# Tuning a minibinder against a FlgD/Vpr Ig-like domain

The target, from a FlgD/Vpr Ig-like domain-containing protein of a Gemmatimonadota bacterium: MHANAPNPFNAETIISFDLPDAGEARLAVFNLAGQQVAQLIDRPLDAGHHTYRWNARTDDGRPLATGVYLYRLEALGMIRSGKRLLLR

The starting 79-residue minibinder: SEPEQYEMEEPIDPEDDALFLQGSPLGRRRVKRKVKRMLRRAIRRLRRLRAPRLIRKVRRLLPETDRRFAGVPDDEDEQ

Predicted structure:
Amino acid sequence: MHANAPNPFNAETIISFDLPDAGEARLAVFNLAGQQVAQLIDRPLDAGHHTYRWNARTDDGRPLATGVYLYRLEALGMIRSGKRLLLR
Amino acid sequence: SEPEQYEMEEPIDPEDDALFLQGSPLGRRRVKRKVKRMLRRAIRRLRRLRAPRLIRKVRRLLPETDRRFAGVPDDEDEQ
Repeated sequence: MHANAPNPFNAETIISFDLPDAGEARLAVFNLAGQQVAQLIDRPLDAGHHTYRWNARTDDGRPLATGVYLYRLEALGMIRSGKRLLLR
Repeated sequence: SEPEQYEMEEPIDPEDDALFLQGSPLGRRRVKRKVKRMLRRAIRRLRRLRAPRLIRKVRRLLPETDRRFAGVPDDEDEQ
């Protein structure tokens, strides 16, 4: 998982990761209370580099408030995670 | 002109992620520390961007973080 550079004008969040092999992938976003607020990926992905443009909305389509969010990628029996500060 | 939006990402150790989502006190303490570190780093960068409105938003997140982690001790790494 790669940290993004600061982007003062980006209304969308970009999440990037590399998969060494093809497999099922699940990418979800959680708030600091540990509640899942979005499920971004739940499907097989090919090996390689992946970029997902996330519109910073909950699964209900509501925009996320300013805050820190945790994202969690589960793939290939491994878990990667990161935290993301969103200022709106 | 002042930027209106800002995004910053830092990776979290997968062990911390698992401990935090399980409700572990150690996981909560480690995530609390890393979130606060992230917020302070963001303030430094926003000062360089001359973005006082965004700095105020980050400063508001510090007491919100303390509230969400009430009763969780700080780690020893930043004082």

The binder's first strand pairs with the target strand running through K83, L85 and L87. Its three helices cover a largely hydrophobic surface that includes target L32, V68, L70, L85 and L87, near the positive charges of target R72, K83 and R84.

All structures and binding changes here are computed predictions, not measurements. Each variant is built on the parent sequence, meaning the best design so far, and replaces it only when predicted to bind better. Residues belong to the binder unless marked as the target's.

## 1. P3Y

P3, in the opening loop, grazes target P8. Does P3Y raise predicted binding?

Result: It doesn't; modelled binding is flat. Tyrosine only brushes target P6, P8, N10 and R88, probably too lightly to matter.

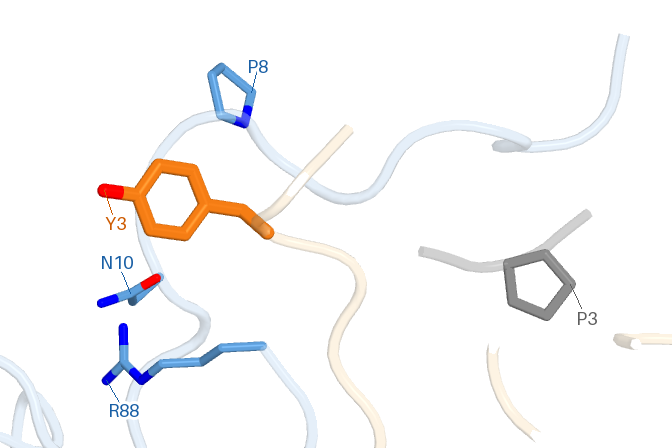
P3Y near target P8, N10 and R88, with the old binder laid onto the new pose, the old side chain gray, the new one orange and target residues blue. Throughout, dashed lines are the polar contacts of just the one model drawn; the text goes by what most predictions agree on, which may be fewer bonds.

## 2. F20W

F20, in helix 1, rests against target L32, G34 and L70. What is your call on F20W: keep, cut or indifferent?

Result: Indifferent; predicted binding holds level, so F20 stays. Tryptophan retains target L70 and trades target L32 and G34 for R72, apparently an even exchange.

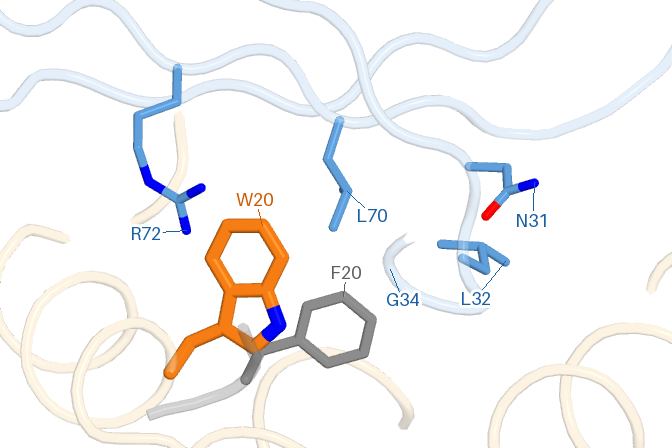
F20W beside target L32, G34, L70 and R72.

## 3. Y6L and K57Y

Y6, in the strand, touches target P6 and L87 and shares a backbone hydrogen bond with the latter. K57, in helix 3, hydrogen-bonds to the backbone of target R88. Is the Y6L/K57Y variant predicted to bind worse than the parent sequence?

Result: Yes, worse. L6 still touches target L87, and Y57 skims target L87 and R88, but both hydrogen bonds disappear. These contacts alone do not establish the cause, or which replacement is responsible.

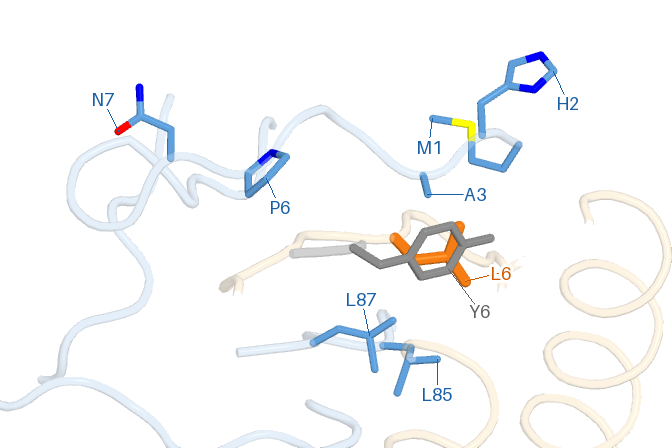
Y6L near target P6, L85 and L87.

## 4. I12E and V35T

I12, in the loop after the strand, nestles against target L70, S81, G82 and K83, pairing backbones with target S81. V35, in helix 2, meets target L32 and V68. How does I12E/V35T compare with the parent sequence in predicted affinity?

Result: It falls far short, and the binder cannot be placed reliably. Putting a charge and a hydroxyl against hydrophobic surface plausibly costs favorable interactions with water, though the two effects cannot be separated.

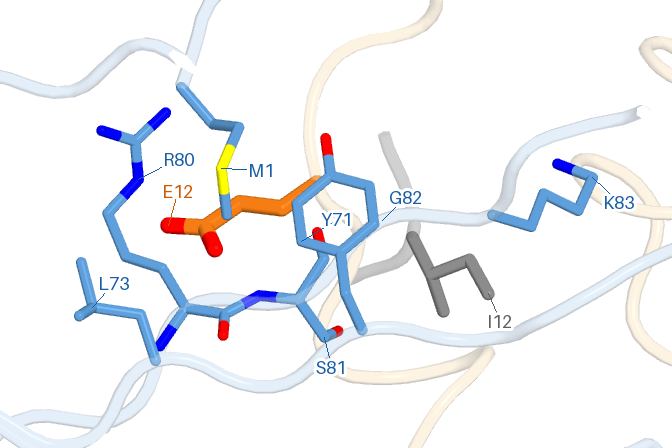
I12E near target S81, G82 and K83, with the variant laid onto the earlier pose.

## 5. E7Y, E9W and R68L

Strand residues E7 and E9 both form salt bridges with target R84, and hydrogen-bond to target T13 and Y71 respectively. R68, in helix 3, touches target L32. Do E7Y, E9W and R68L raise predicted binding?

Result: They don't; it barely moves. Y7 finds no lasting partner, W9 lies against target Y71 and G82, and L68 retains target L32. New nonpolar contact may offset the lost polar bonds.

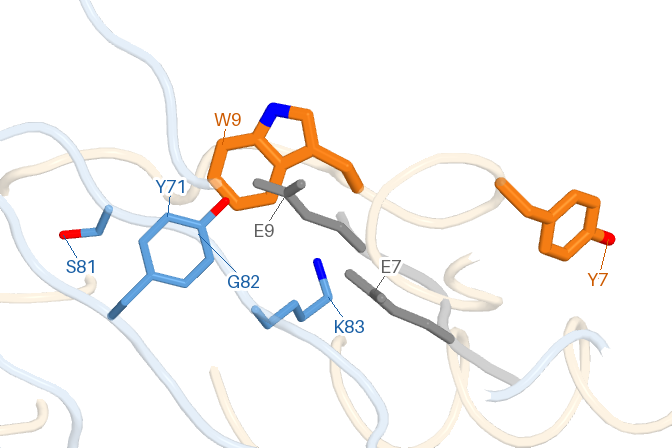
E7Y and E9W with target Y71, G82 and K83, the old binder laid onto the new pose.

## 6. L21V

L21, in helix 1, contacts target F30 and R72. Is L21V one to keep, cut or treat with indifference?

Result: Indifferent; computed binding is about the same. The shorter valine reaches only target R72, suggesting that the contact with target F30 contributes little.

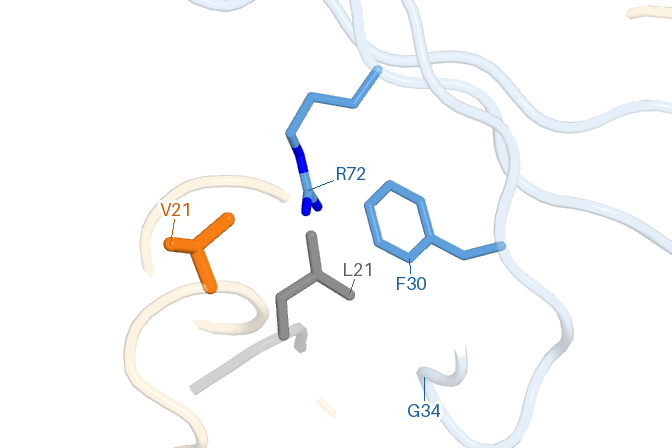
L21V beside target F30, G34 and R72.

## 7. I12M

Loop residue I12 still sits against target L70 and S81 through K83. Is the I12M variant predicted to bind worse than the parent sequence?

Result: No, better, and I12M is carried forward. Methionine preserves the packing along target S81 through K83 and the backbone bond to target S81, but loses target L70. The contacts do not explain the gain; an unbranched, flexible side chain may simply fit more easily.

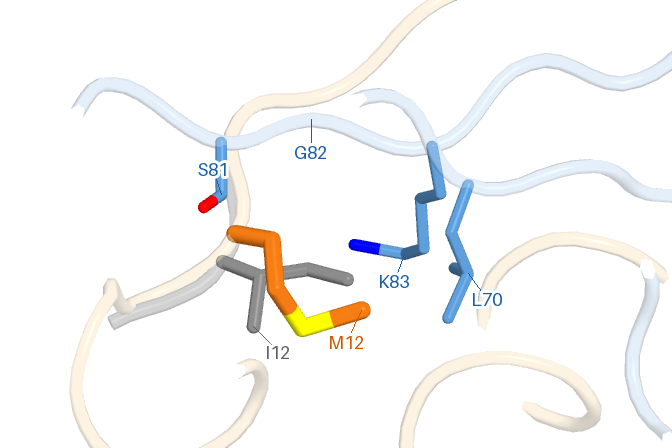
I12M against target L70, S81, G82 and K83.

## 8. V35M, L49Q and F69V

In helix 2, V35 touches target L32 and V68, while L49 has no regular partner. F69, in helix 3, also touches target L32. How does V35M/L49Q/F69V compare with the parent sequence?

Result: Its predicted affinity falls short. M35 keeps both contacts, Q49 remains unengaged, and V69 no longer reaches target L32. Losing that aromatic cover is one possible cause, but either other replacement could contribute.

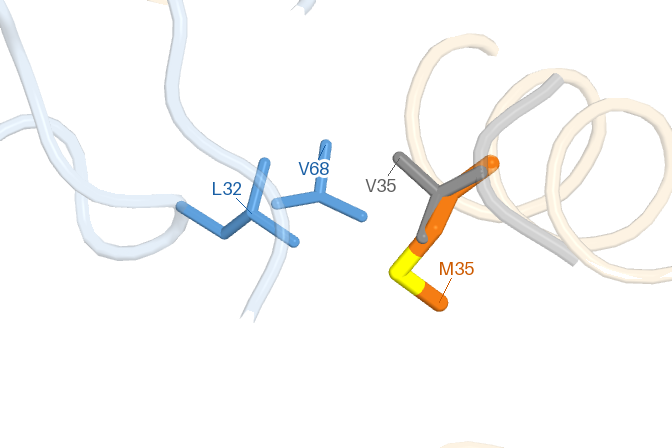
V35M beside target L32 and V68.

## 9. E7R, L21I and L39G

E7 now touches target F9 and L86 and forms a salt bridge with target R84. L21 meets target F30, and L39, in helix 2, meets target L85. Do E7R, L21I and L39G raise predicted binding?

Result: They don't; they lower it. R7 brings positive charge close to target R84, I21 switches to target R72, and G39 loses contact. Charge repulsion and glycine, which removes packing and tends to loosen helices, are both reasonable suspects.

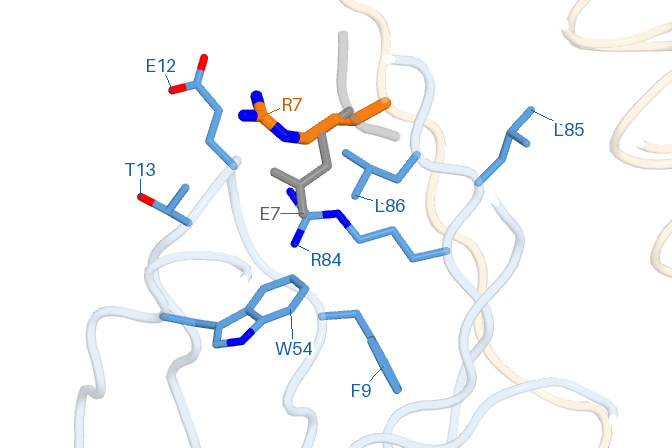
E7R near target F9, T13, R84 and L86.

## 10. E7Q, M38F and R68T

E7 pairs with the charge of target R84. M38, in helix 2, lies across target K83, R84 and L85, and R68 touches target L32. What is your call on E7Q/M38F/R68T: keep, cut or indifferent?

Result: Keep; predicted binding improves, and all three enter the parent sequence. Q7 hydrogen-bonds to target R84 and the backbone of target A11. F38 adds target V68 to methionine's contacts, while T68 retains target L32. Fuller hydrophobic packing and the new hydrogen bonds may both help, but no replacement earns the credit alone.

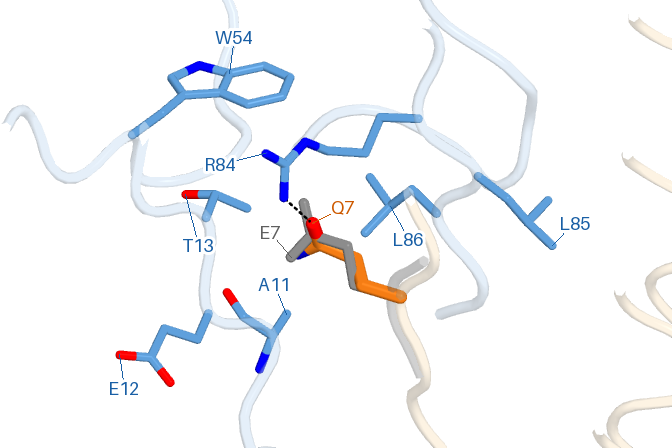
E7Q near target A11, R84 and L86.

## 11. Y6L, M8L and E10L

Y6, M8 and E10 pair backbones with target L87, L85 and K83 respectively, and E10 adds a salt bridge to its partner. Is Y6L/M8L/E10L predicted to bind worse than the parent sequence?

Result: No, they are comparable. All three backbone bonds survive. L6 gains target P8 and F9, and L10 trades its salt bridge for contact with target R84 and L85. Pairing through the backbone probably explains this tolerance of new side chains.

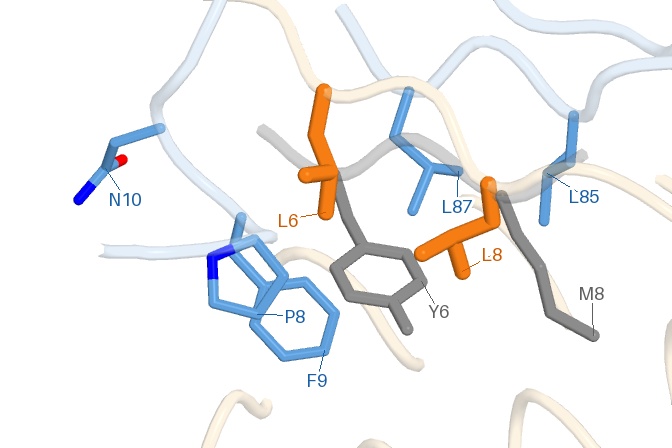
Y6L and M8L with target P8, F9, L85 and L87.

## 12. E9Y

E9, in the strand, has a hydrogen bond to target Y71 and a salt bridge with target R84. How does E9Y compare with the parent sequence in expected affinity?

Result: It matches closely. Tyrosine gives up both bonds and spreads over target A3, G82, K83 and R84. As with tryptophan here, aromatic packing may compensate.

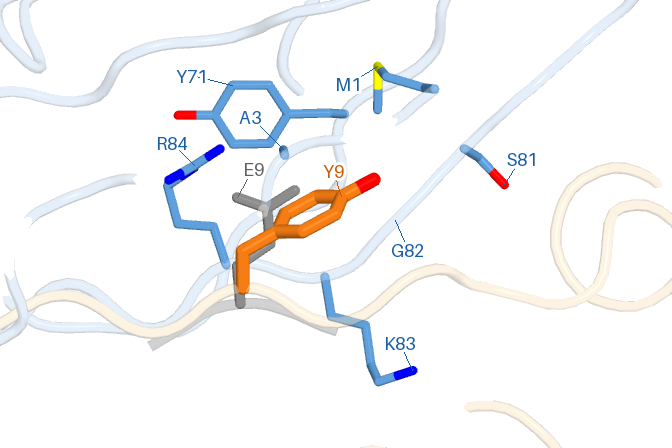
E9Y near target A3, Y71, G82, K83 and R84.

## 13. Q5S

Q5, in the opening loop, makes glancing contact with target F9, A11, L87 and R88. Does Q5S raise predicted binding?

Result: It doesn't; modelled binding is flat. Serine is similarly loose near target N10, L87 and R88, suggesting a peripheral position.

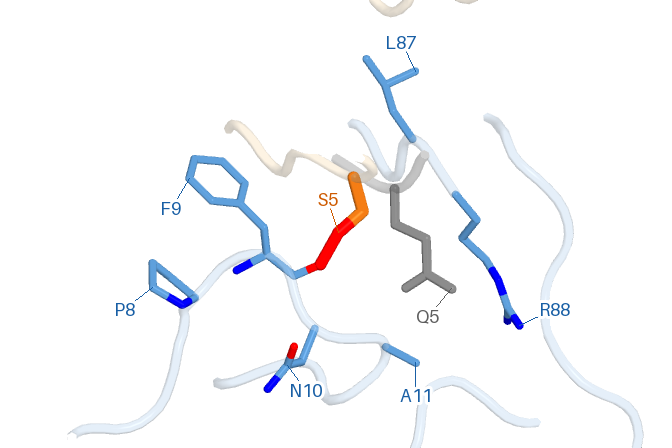
Q5S near target F9, N10, A11, L87 and R88.

## 14. P11T, L46Y and K57E

P11, in the strand, hydrogen-bonds through its backbone to target K83. L46, in helix 2, grazes target L87, and K57 bonds to the backbone of target R88. For P11T/L46Y/K57E, is it keep, cut or indifferent?

Result: Indifferent; predicted binding holds, although the pose shifts. T11 preserves its bond and Y46 settles against target L85 and L87, while E57 and Y6 lose their bonds to target R88 and L87 respectively. The new packing may compensate. Variant 3 loses the same two bonds, so that loss alone does not decide the outcome.

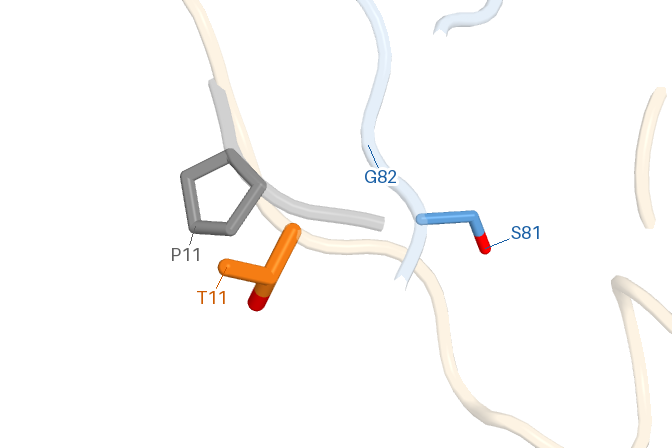
P11T beside target S81 and G82.

## 15. E10Q and L39A

E10 has a salt bridge and a backbone bond with target K83, and L39 rests on target V68 and L85. Is E10Q/L39A predicted to bind worse than the parent sequence?

Result: Yes, worse. Q10 keeps the backbone bond and exchanges the salt bridge for a hydrogen bond, while A39 loses touch with the target. Shortening L39 seems the likelier cause: variant 9 also shortens it and suffers, whereas variant 11 tolerates an uncharged position 10. Neither comparison isolates it.

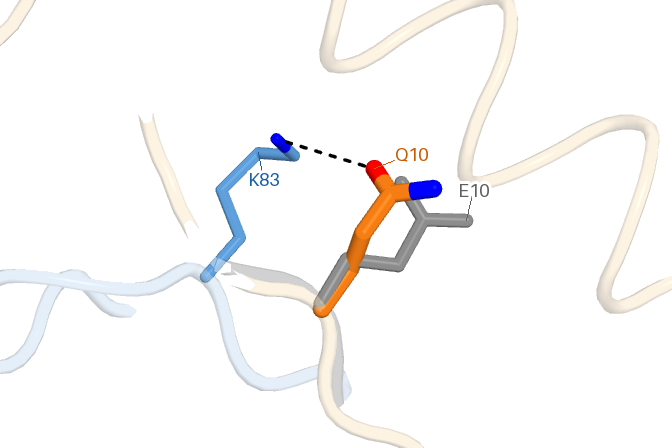
E10Q beside target K83.

## 16. P14D and D17L

In helix 1, P14 brushes target I79 and S81, while D17 touches target S81 and forms a salt bridge with target R72. How does P14D/D17L compare with the parent sequence?

Result: It comes out ahead in predicted affinity, and both replacements are carried forward. D14 contacts target I79 and hydrogen-bonds to both the backbone and side chain of target S81. L17 lies against target L70, R72 and S81. Together these apparently outweigh the salt bridge; arginine's long side chain offers packing surface as well as charge.

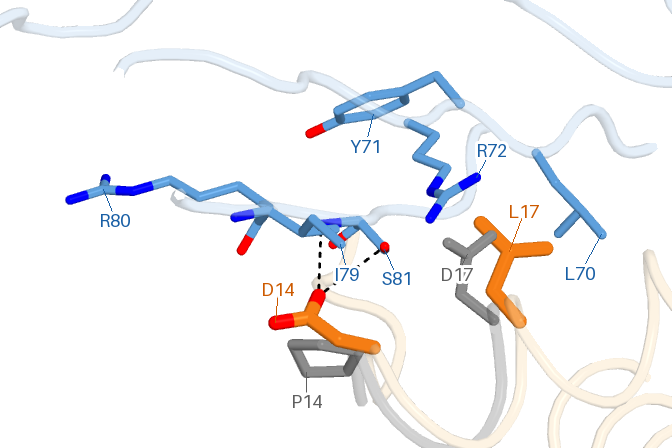
P14D and D17L with target L70, R72, I79 and S81.

## 17. V31F, F38E and L54A

In helix 2, V31 skims target L70, and F38 covers target V68, K83, R84 and L85. L54, in helix 3, meets target F9 and L87. Do V31F, F38E and L54A raise predicted binding?

Result: They don't; they lower it sharply. F31 gains packing with target L32, L70 and K83, but A54 scarcely reaches target L87. E38 makes only a salt bridge with target K83, while E10 loses its own. Stripping hydrophobic cover from two places probably outweighs the additions.

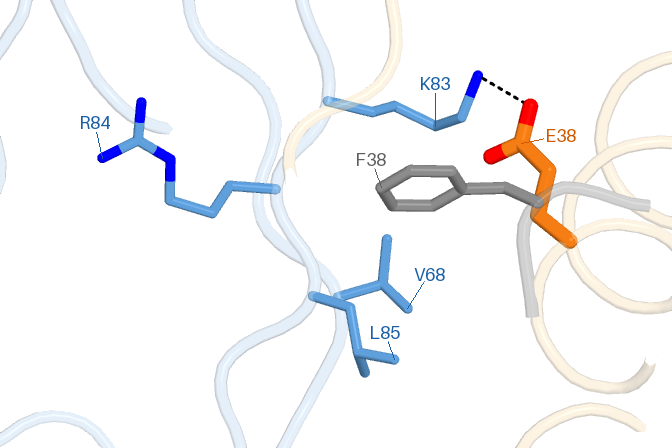
F38E near target V68, K83, R84 and L85.

## 18. D14A, K34L and K57R

D14 touches target I79 and hydrogen-bonds to target S81. K34, in helix 2, grazes target K83, and K57 bonds to the backbone of target R88. What is your call on D14A/K34L/K57R: keep, cut or indifferent?

Result: Indifferent; computed binding is flat, and the parent sequence stands. A14 retains only target I79, L34 remains marginal, and R57 keeps the bond while adding target L87. The hydrogen bonds of D14 look dispensable, hinting that L17 matters more in variant 16, although R57 could mask a loss.

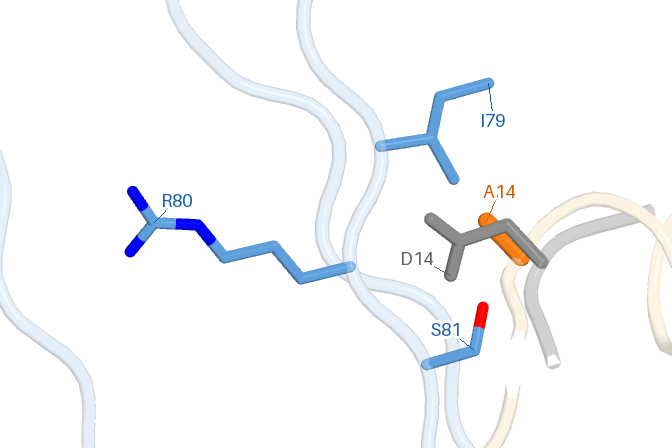
D14A beside target I79, R80 and S81.

## What this target wants from a binder

The best design carries E7Q, I12M, P14D, D17L, M38F and R68T, and is predicted to bind far better than the start, with a confidently modelled interface.

Its sequence: SEPEQYQMEEPMDDEDLALFLQGSPLGRRRVKRKVKRFLRRAIRRLRRLRAPRLIRKVRRLLPETDRTFAGVPDDEDEQ

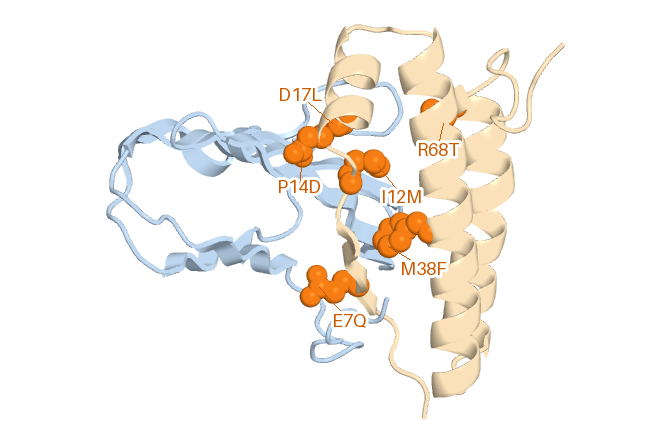
The whole final complex, with the target pale blue, the binder pale orange and side chains that differ from the start as orange spheres.

The predictions favor a paired strand backed by broad hydrophobic cover. Binder positions 6, 8, 10 and 12 make backbone bonds with target L87, L85, K83 and S81. Side chains along the strand have some freedom, and the salt bridges tested appear replaceable. Methionine is preferred to isoleucine at 12, the only gain traced to a single replacement, and neutral glutamine fits at 7 beside target R84.

On the helices, the evidence comes mostly from grouped replacements. It favors phenylalanine at 38 and leucine at 39 around target V68 and L85, leucine at 17 against target L70 and R72, and leucine at 54 against target F9 and L87, with V35 and F69 covering target L32. Positions 3, 5, 9, 20 and 21 accept their single replacements without predicted benefit.

The predictions argue against combinations that put positive charge at 7 or shrink the side chains at 39, 54 or 69. Above all, they caution against acidic residues where hydrophobic side chains pack: the two steepest losses include glutamate at 12 or 38.